Substitutions in a minibinder against a Bacteroidota PIN domain protein

The target is a PIN domain-containing protein from Bacteroidota, and the sequence here may be just one domain of it. The site is a mostly helical surface with a short strand, where hydrophobic patches lie among charged side chains.

Target sequence: MRFVFDANILMAILIGGRAFHKVILASLDVLTPDFALTELDKYSELIVEKSKLDWPAHRQYAHFIFSKLTVTPRYLVESENVEKAARLIADIDPKDISYLALAIQTDAILITRDKPIVEAARRRGFRRILLYDEFLRLYS

Starting minibinder, 63 residues: MTFEEKEKELNEVMQEYLTFLFVYPKKYRKKYNGITDEEFERRAKAFYSLMEELSKELEEMRK

The predicted pose of the binder on its target:
């Protein structure tokens, strides 16, 4: 079973510095699209500033998280799956299209904290999506 | 080099770039790691060039 994490979840993991997230990333097959890389790049200084860990521990924590994460380049997601994702959620938040498209492409479950996205996708027949709190109750 | 081997290489480069961002944050770059902002930018450009090159090669191989 594979999971797609969005950038918001990855940022929360890096800021929080919790040991159980290391276990989750080591135990599960976690993917993210390359769009998440641009978001993490944009906010890297804020993430470091807000980290709950001191610098040496945060550095080691980030290294571990990224070593367990699969980053998928957008050119490998077929245009049909991008279009399908857009039809499901573009009217809610077009920024999230890449995450949903990767989940469609890879038969993964999309994990997000965006309730409107989860509700809209489920209403429109896409069931491989969970809120982060739901994911934790089911898979941790 | 097969498609799968190049795909793995690109994934590894992307993971390395993410690690690089968090090994050399601006706040700690000079104090703990001993690189300048200019050196950081040169390495960042090299990462982006390599990721772009590998992505184009993979896209062409799918055609």
């Amino acid at each position: 079973m594979r999971f797609v994490f969005d950038a918001n979840i990855l940022m929360a993991i890096l800021i929080g510095g919790r040991a159980f997230h290391k276990v989750i990333l080591a135990s599960l097959d976690v993917l993210t699209p390359d769009f998440a890389l641009t978001e993490l790049d944009k906010y890297s200084e804020l993430i470091v500033e807000k980290s709950k860990l001191d610098w040496p521990a945060h550095r080691q924590y980030a290294h571990f998280i990224f070593s367990k994460l699969t980053v998928t380049p957008r050119y490998l997601v077929e245009s049909e799956n991008v279009e399908k994702a857009a039809r499901l959620i573009a009217d809610i938040d077009p920024k999230d299209i890449s995450y949903l498209a990767l989940a469609i492409q890879t038969d993964a479950i999309l994990i997000t904290r965006d309730k409107p996205i989860v509700e809209a996708a489920r209403r429109r027949g896409f069931r491989r999506i969970l809120l982060y709190d739901e994911f934790l109750r089911l898979y941790s | 080099m097969t498609f799968e081997e190049k795909e793995k290489e690109l994934n590894e480069v992307m993971q390395e770039y993410l690690t690089f961002l968090f090994v050399y944050p601006k706040k700690y770059r000079k104090k703990y790691n001993g690189i300048t902002d200019e050196e950081f930018e040169r390495r960042a450009k090299a990462f982006y060039s390599l990721m772009e090159e590998l992505s184009k090669e993979l896209e062409e191989m799918r055609k």

The binder starts with its first helix laid across the site. The following loop and second helix reach target Glu45, Val48, Glu49 and Trp55, while the end of the third helix meets target Tyr75 and Leu76. All structures and binding effects here are computed, and would need experiments to confirm them. Each round alters the incumbent, meaning the best design so far.

Round 1. In terms of predicted binding, F3H is neither a gain nor a loss, so the starting design stays. Binder Phe3, early in the first helix, has no steady target contact, and histidine only grazes target Tyr75. Neither ring seems to contribute much.

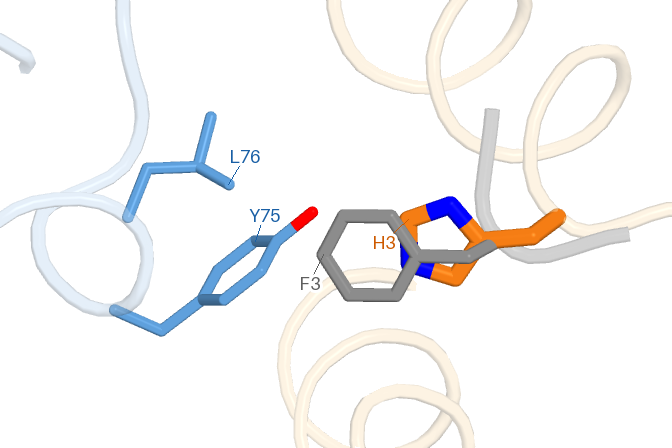
F3H beside target Tyr75 and Leu76, with the old side chain gray, the new one orange and target residues blue. Dashes in these pictures mark polar contacts in a single prediction; the text counts only contacts that most of the models share.

Round 2. Q15H leaves predicted affinity about as it is and is not kept. Binder Gln15, in the first helix, hydrogen bonds to the backbone of target Leu69. Histidine keeps that bond and adds packing and a backbone bond at target Phe66, but binder Asn11 loses its bond to the target Val71 backbone. The changes may cancel.

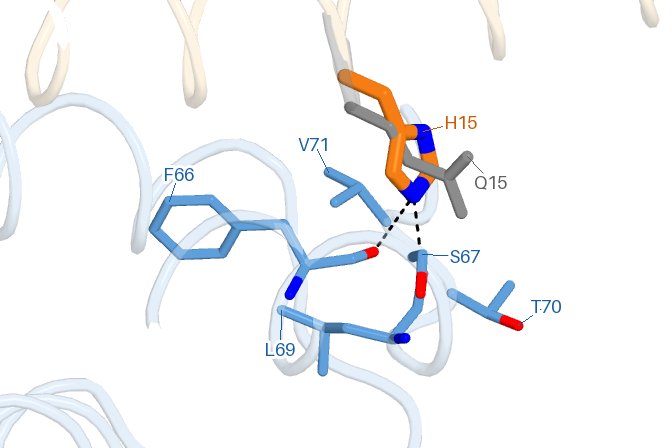
Q15H with target Phe66, Leu69 and Val71.

Round 3. F22L is predicted to weaken binding and is dropped. Binder Phe22, late in the first helix, fills a largely hydrophobic pocket formed by target Leu14, Ser44, Ile47, Val48, Ala62 and Phe66. The leucine variant cannot be placed reliably, so I can only infer that a smaller, branched side chain underfills it.

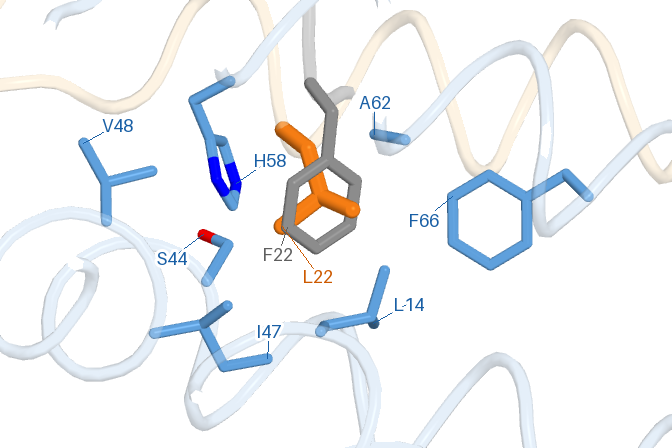
F22L among target Leu14, Ile47, Val48, Ala62 and Phe66.

Round 4. The way I read the prediction, M14R is a loss for binding, so methionine stays. Binder Met14, midway along the first helix, rests against target Leu37, Val71 and Pro73. There is no trustworthy pose with arginine, but pushing a charge into that nonpolar patch is probably costly.

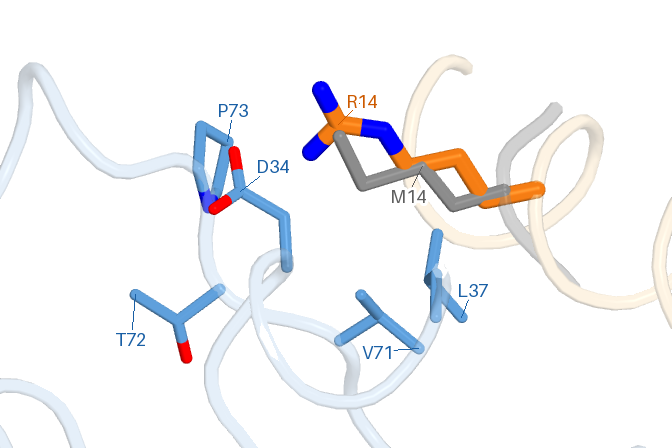
M14R with target Asp34, Leu37, Val71 and Pro73.

Round 5. Versus the incumbent, Y28L is expected to bind worse and is set aside. Binder Tyr28 sits in the loop, against target Val48 and Trp55. Where leucine would sit is uncertain; it plausibly cannot match the broad surface that a ring offers to tryptophan.

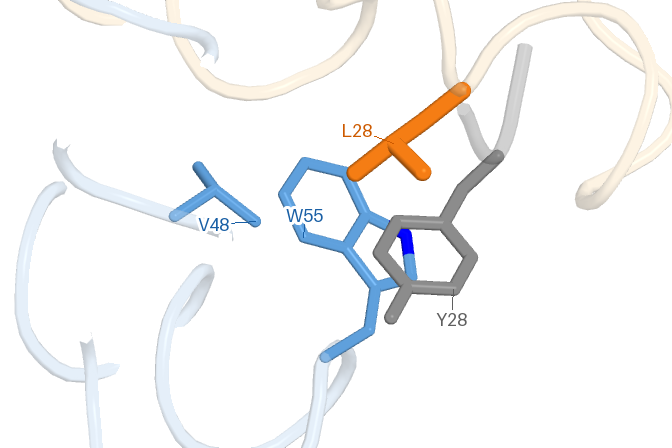
Y28L beside target Val48 and Trp55.

Round 6. Engineered into the incumbent, M51N loosens modelled binding and is rejected. Binder Met51, in the third helix, only brushes target Leu37, and the variant has no dependable pose, so contacts do not explain the loss. A short polar side chain might disturb the binder's own packing.

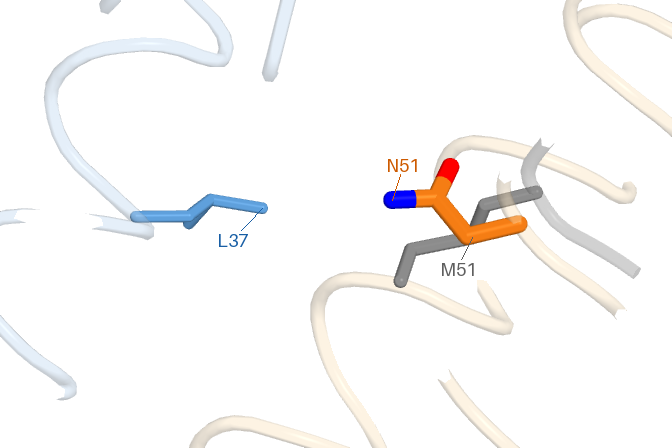
M51N near target Leu37.

Round 7. In terms of computed binding, F22M with R62Y is a step backward, and neither is kept. The pair removes the pocket-filling ring of binder Phe22 along with third-helix Arg62, which touches target Leu76 and forms a salt bridge with target Glu78. The new side chains cannot be located with confidence. The result echoes round 3, though either substitution could be responsible.

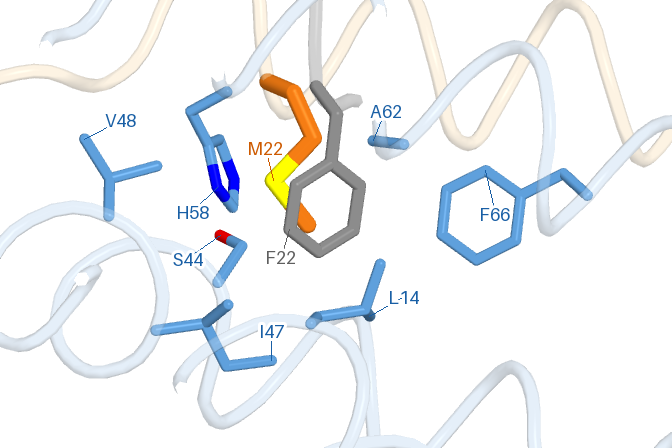
F22M among target Leu14, Ile47, Val48, Ala62 and Phe66.

Round 8. V23A greatly improves predicted affinity and gives a new incumbent. Binder residue 23 ends the first helix and lies against target Arg59 as either valine or alanine, so the contacts leave the size of the gain unexplained. Alanine generally suits a helix better than beta-branched valine, and it may also ease crowding against the target.

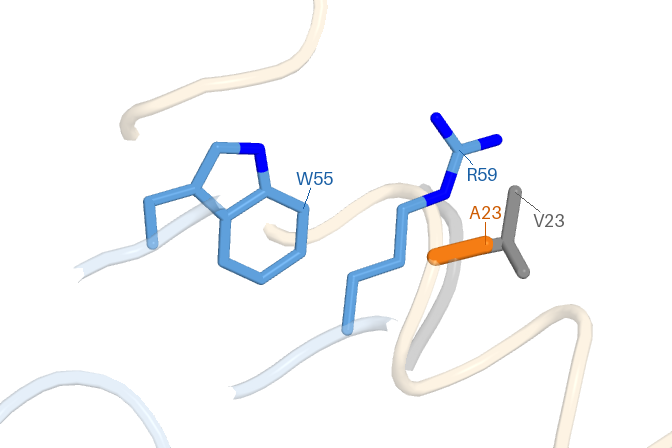
V23A with target Trp55 and Arg59.

Round 9. P25K with Y28F is predicted to weaken binding sharply, and both are discarded. Binder Pro25 and Tyr28 together cover target Val48 and Trp55, and the variant yields no reliable arrangement. Lysine replaces a rigid, nonpolar loop residue with a flexible, charged one, while phenylalanine removes a hydroxyl. I suspect the proline loss, but neither is tested alone.

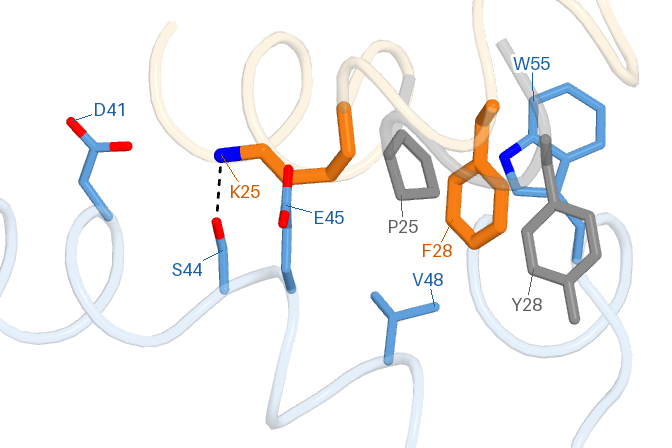
P25K and Y28F with target Glu45, Val48 and Trp55.

Round 10. As I read it, Y28L, now on the Ala23 background, is a large loss for predicted binding and is again dropped. Binder Tyr28 still lies against target Val48 and Trp55, and leucine again has no convincing placement. The gain at position 23 apparently does not make this ring dispensable.

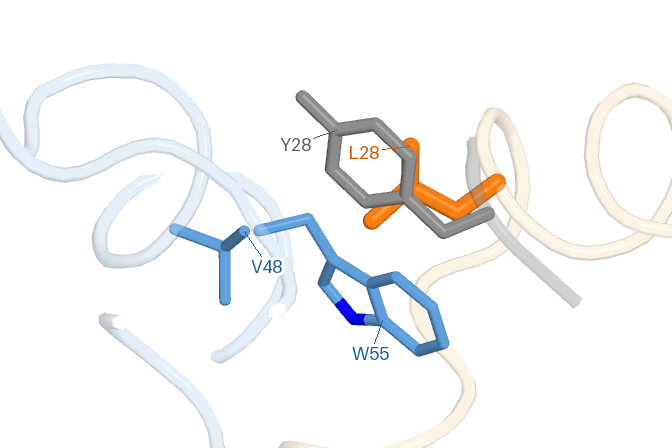
Y28L next to target Val48 and Trp55.

Round 11. Versus the incumbent, N11E with T19I binds better in the model, and both first-helix substitutions carry forward. Binder Asn11 touches target Thr70 and bonds to the Val71 backbone, whereas glutamate leans on target Pro73. Binder Ile19 keeps threonine's contact with target His63 and also reaches Phe66. Elsewhere, binder Met14 gains contact with target Asp34, and the backbone of binder Ala23 bonds to target Arg59. Added hydrophobic coverage is a plausible cause, but the credit belongs to the pair.

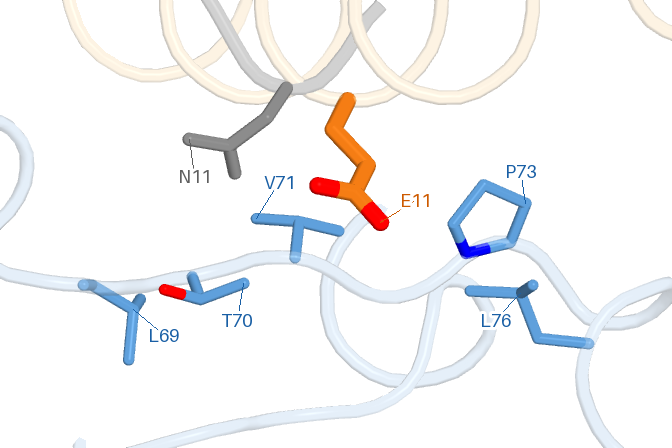
N11E with target Thr70, Val71 and Pro73.

Round 12. Built into the incumbent, N33D, Y48R and S55N together tighten predicted binding, and all are kept. In the binder's second helix, Asp33 turns a glancing contact with target Arg59 into a salt bridge. In its third helix, Arg48 gives up tyrosine's hydrogen bond to target Asp41 without finding a steady partner, and residue 55 shifts from target Tyr75 to Arg74. Binder Met14 and Leu21 lose touch with target Asp34 and Ser44, respectively. The new charge pair may outweigh these losses, although nothing isolates it.

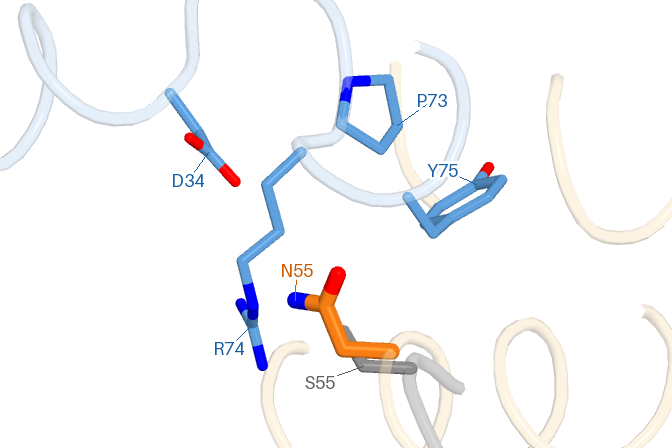
S55N with target Asp34, Arg74 and Tyr75.

Round 13. For modelled binding, A23L, Y24R and K26M together are a long step backward, so the incumbent stands. Binder Leu23 still touches target Arg59 but lacks alanine's backbone bond to it. In the binder loop, Arg24 loses tyrosine's faint contact with that arginine, and Met26 merely skims target Glu45, where Lys26 makes a backbone bond. Farther off, binder Glu11 and Gln15 lose contacts while Glu7, Met51 and Asn55 gain some. Extra bulk and positive charge near target Arg59 may be shifting the binder.

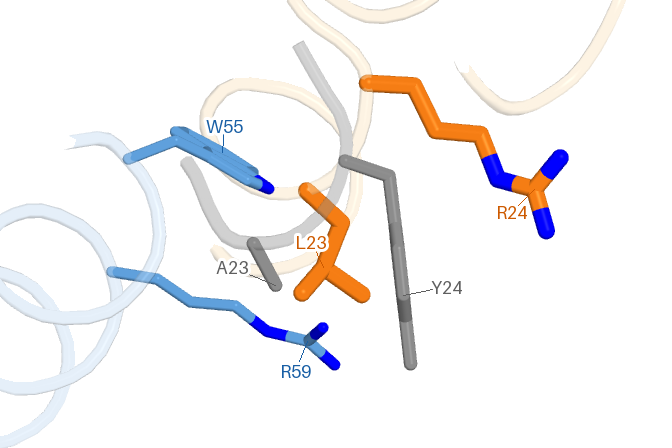
A23L and Y24R beside target Trp55 and Arg59.

Round 14. Y32W leaves expected affinity essentially where it is and is not adopted. Binder Tyr32, in the second helix, rests on target Trp55. Tryptophan does the same and extends to target Pro56, which suggests that tyrosine already supplies the useful packing.

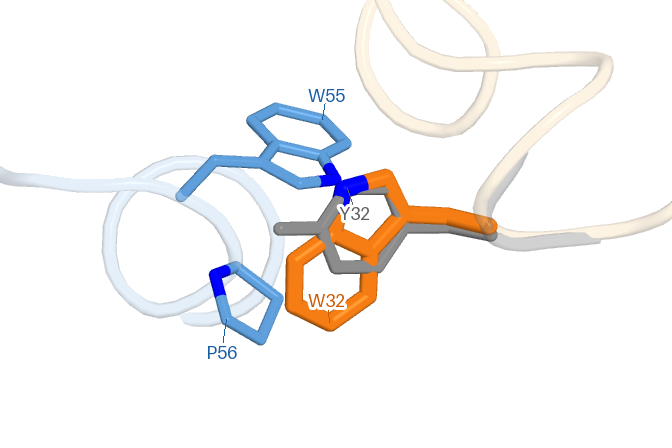
Y32W with target Trp55 and Pro56.

Round 15. Y17F is predicted to leave binding about unchanged, so tyrosine stays. At this position in the binder's first helix, either ring lies against target Leu37 and Asp41, but only tyrosine hydrogen bonds to Asp41. That bond seems to add little, perhaps because water serves the carboxylate about as well.

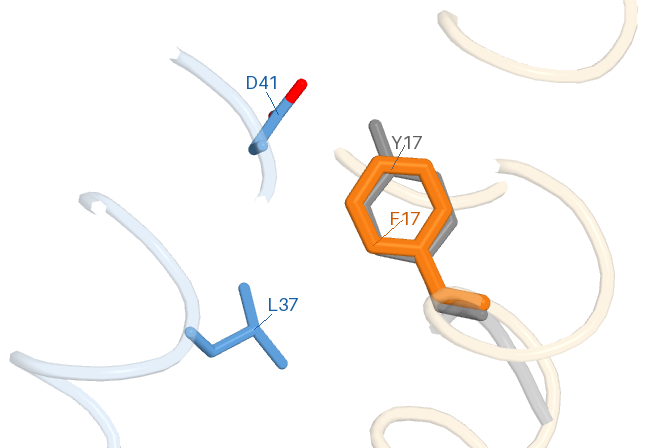
Y17F with target Leu37 and Asp41.

Round 16. The way I see it, Q15K, A23V and P25S amount to a heavy loss for computed binding, and none is kept. Binder Gln15 by now bonds to the backbone of target Phe66, Ser67 and Leu69; lysine packs there but retains only the Ser67 bond. Binder Val23 keeps the backbone bond to target Arg59 but loses the packing. Binder Ser25 stays on target Trp55 and trades Val48 for a hydrogen bond to Glu45. Binder Phe22 also leaves target Val48, and binder Arg29 loses its salt bridge with target Glu45. Undoing round 8 probably hurts, and removing the proline may add to it.

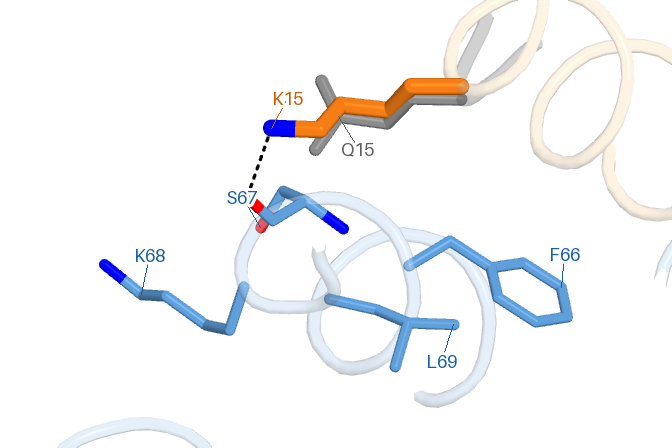
Q15K with target Phe66, Ser67 and Leu69.

Round 17. Against the incumbent, Q15M is predicted to bind about equally well and is passed over. Methionine gives up binder Gln15's bonds to the target backbone but lies against target Phe66 and Ser67, while binder Arg62 gains a salt bridge with target Glu78. Those hydrogen bonds look replaceable, so losing some of them is an unlikely sole explanation for round 16.

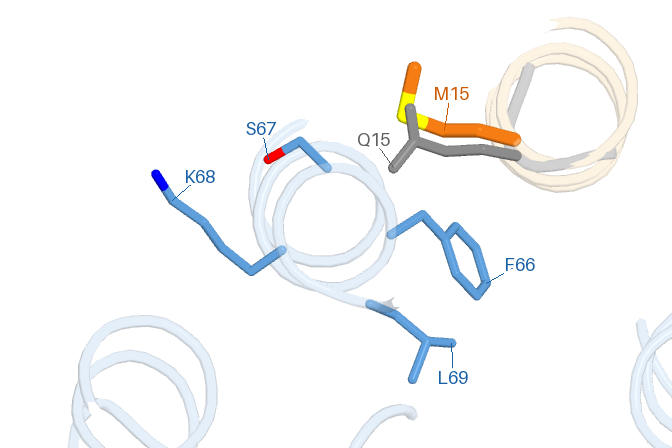
Q15M with target Phe66, Ser67 and Leu69.

Round 18. Engineered into the incumbent, M14Y tightens modelled binding and carries forward. Tyrosine keeps methionine's packing against target Leu37, Val71 and Pro73, drops Thr72, and both touches and hydrogen bonds to target Asp34. Binder Glu7 and Leu58 also gain contact with target Pro73, and binder Leu21 regains target Ser44. Unlike arginine in round 4, tyrosine offers an uncharged ring with a polar tip, which probably suits a hydrophobic patch edged by an acid.

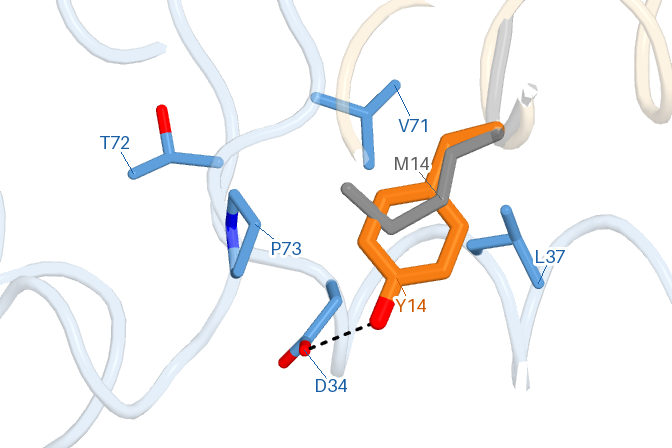
M14Y with target Asp34, Leu37, Val71 and Pro73.

Round 19. In terms of predicted binding, E7L with L21A is neither a gain nor a loss, and the incumbent stays. In the binder's first helix, Leu7 meets target Pro73 and Leu76 just as glutamate does. Binder Ala21 only grazes target Asp41, whereas leucine rests on Asp41 and Ser44. New contacts from binder Phe22 to target Leu40 and from binder Arg62 to target Tyr75 may compensate, or neither substitution may matter much.

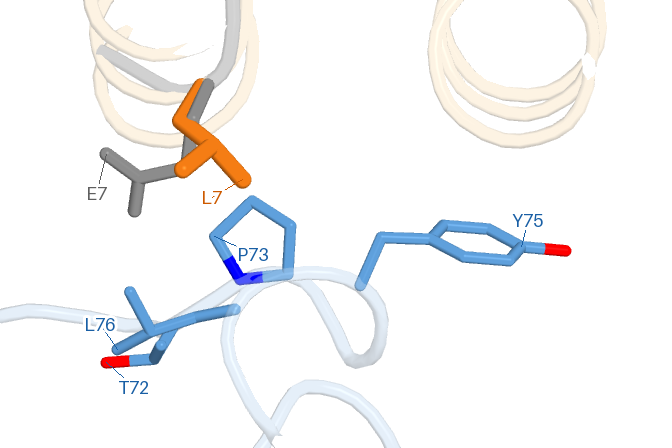
E7L with target Pro73, Tyr75 and Leu76.

The best design overall is the incumbent from round 18, carrying N11E, M14Y, T19I, V23A, N33D, Y48R and S55N. It is predicted to bind far better than the start, and its interface is modelled with confidence.

Final sequence: MTFEEKEKELEEVYQEYLIFLFAYPKKYRKKYDGITDEEFERRAKAFRSLMEELNKELEEMRK

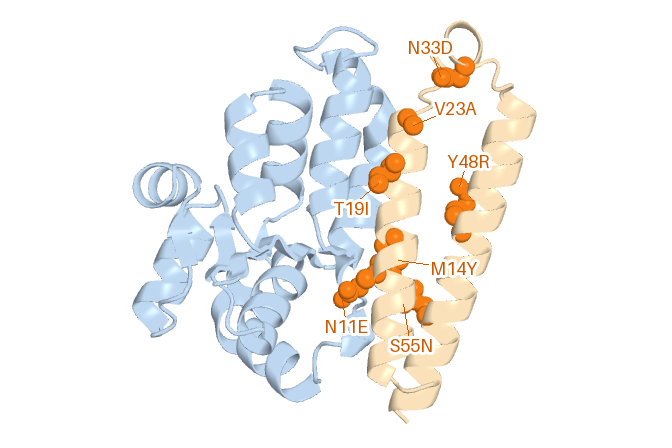
The final complex, with the target pale blue, the binder pale orange and side chains that differ from the start as orange spheres.

So what does this target want? The predictions favor a first helix that presents Phe22 to the pocket around target Ile47 and Phe66, Tyr14 to the patch between target Asp34 and Pro73, and a small alanine at position 23 beside target Arg59. In the binder loop they favor Tyr28 over target Val48 and Trp55, probably with Pro25 alongside. They also favor binder Glu11 with hydrophobic Ile19, and acidic Asp33 facing target Arg59 together with Arg48 and Asn55, though these are supported only as groups.

The predictions allow some freedom on the binder: tyrosine or phenylalanine at 17, tyrosine or tryptophan at 32, and glutamine, histidine or methionine at 15. They argue against swapping the rings at 22 or 28 for leucine, placing arginine at 14, enlarging residue 23, or replacing Met51 with asparagine. Combinations that rework binder loop positions 24 to 26 all fare far worse in the models, so I would leave that stretch as it is.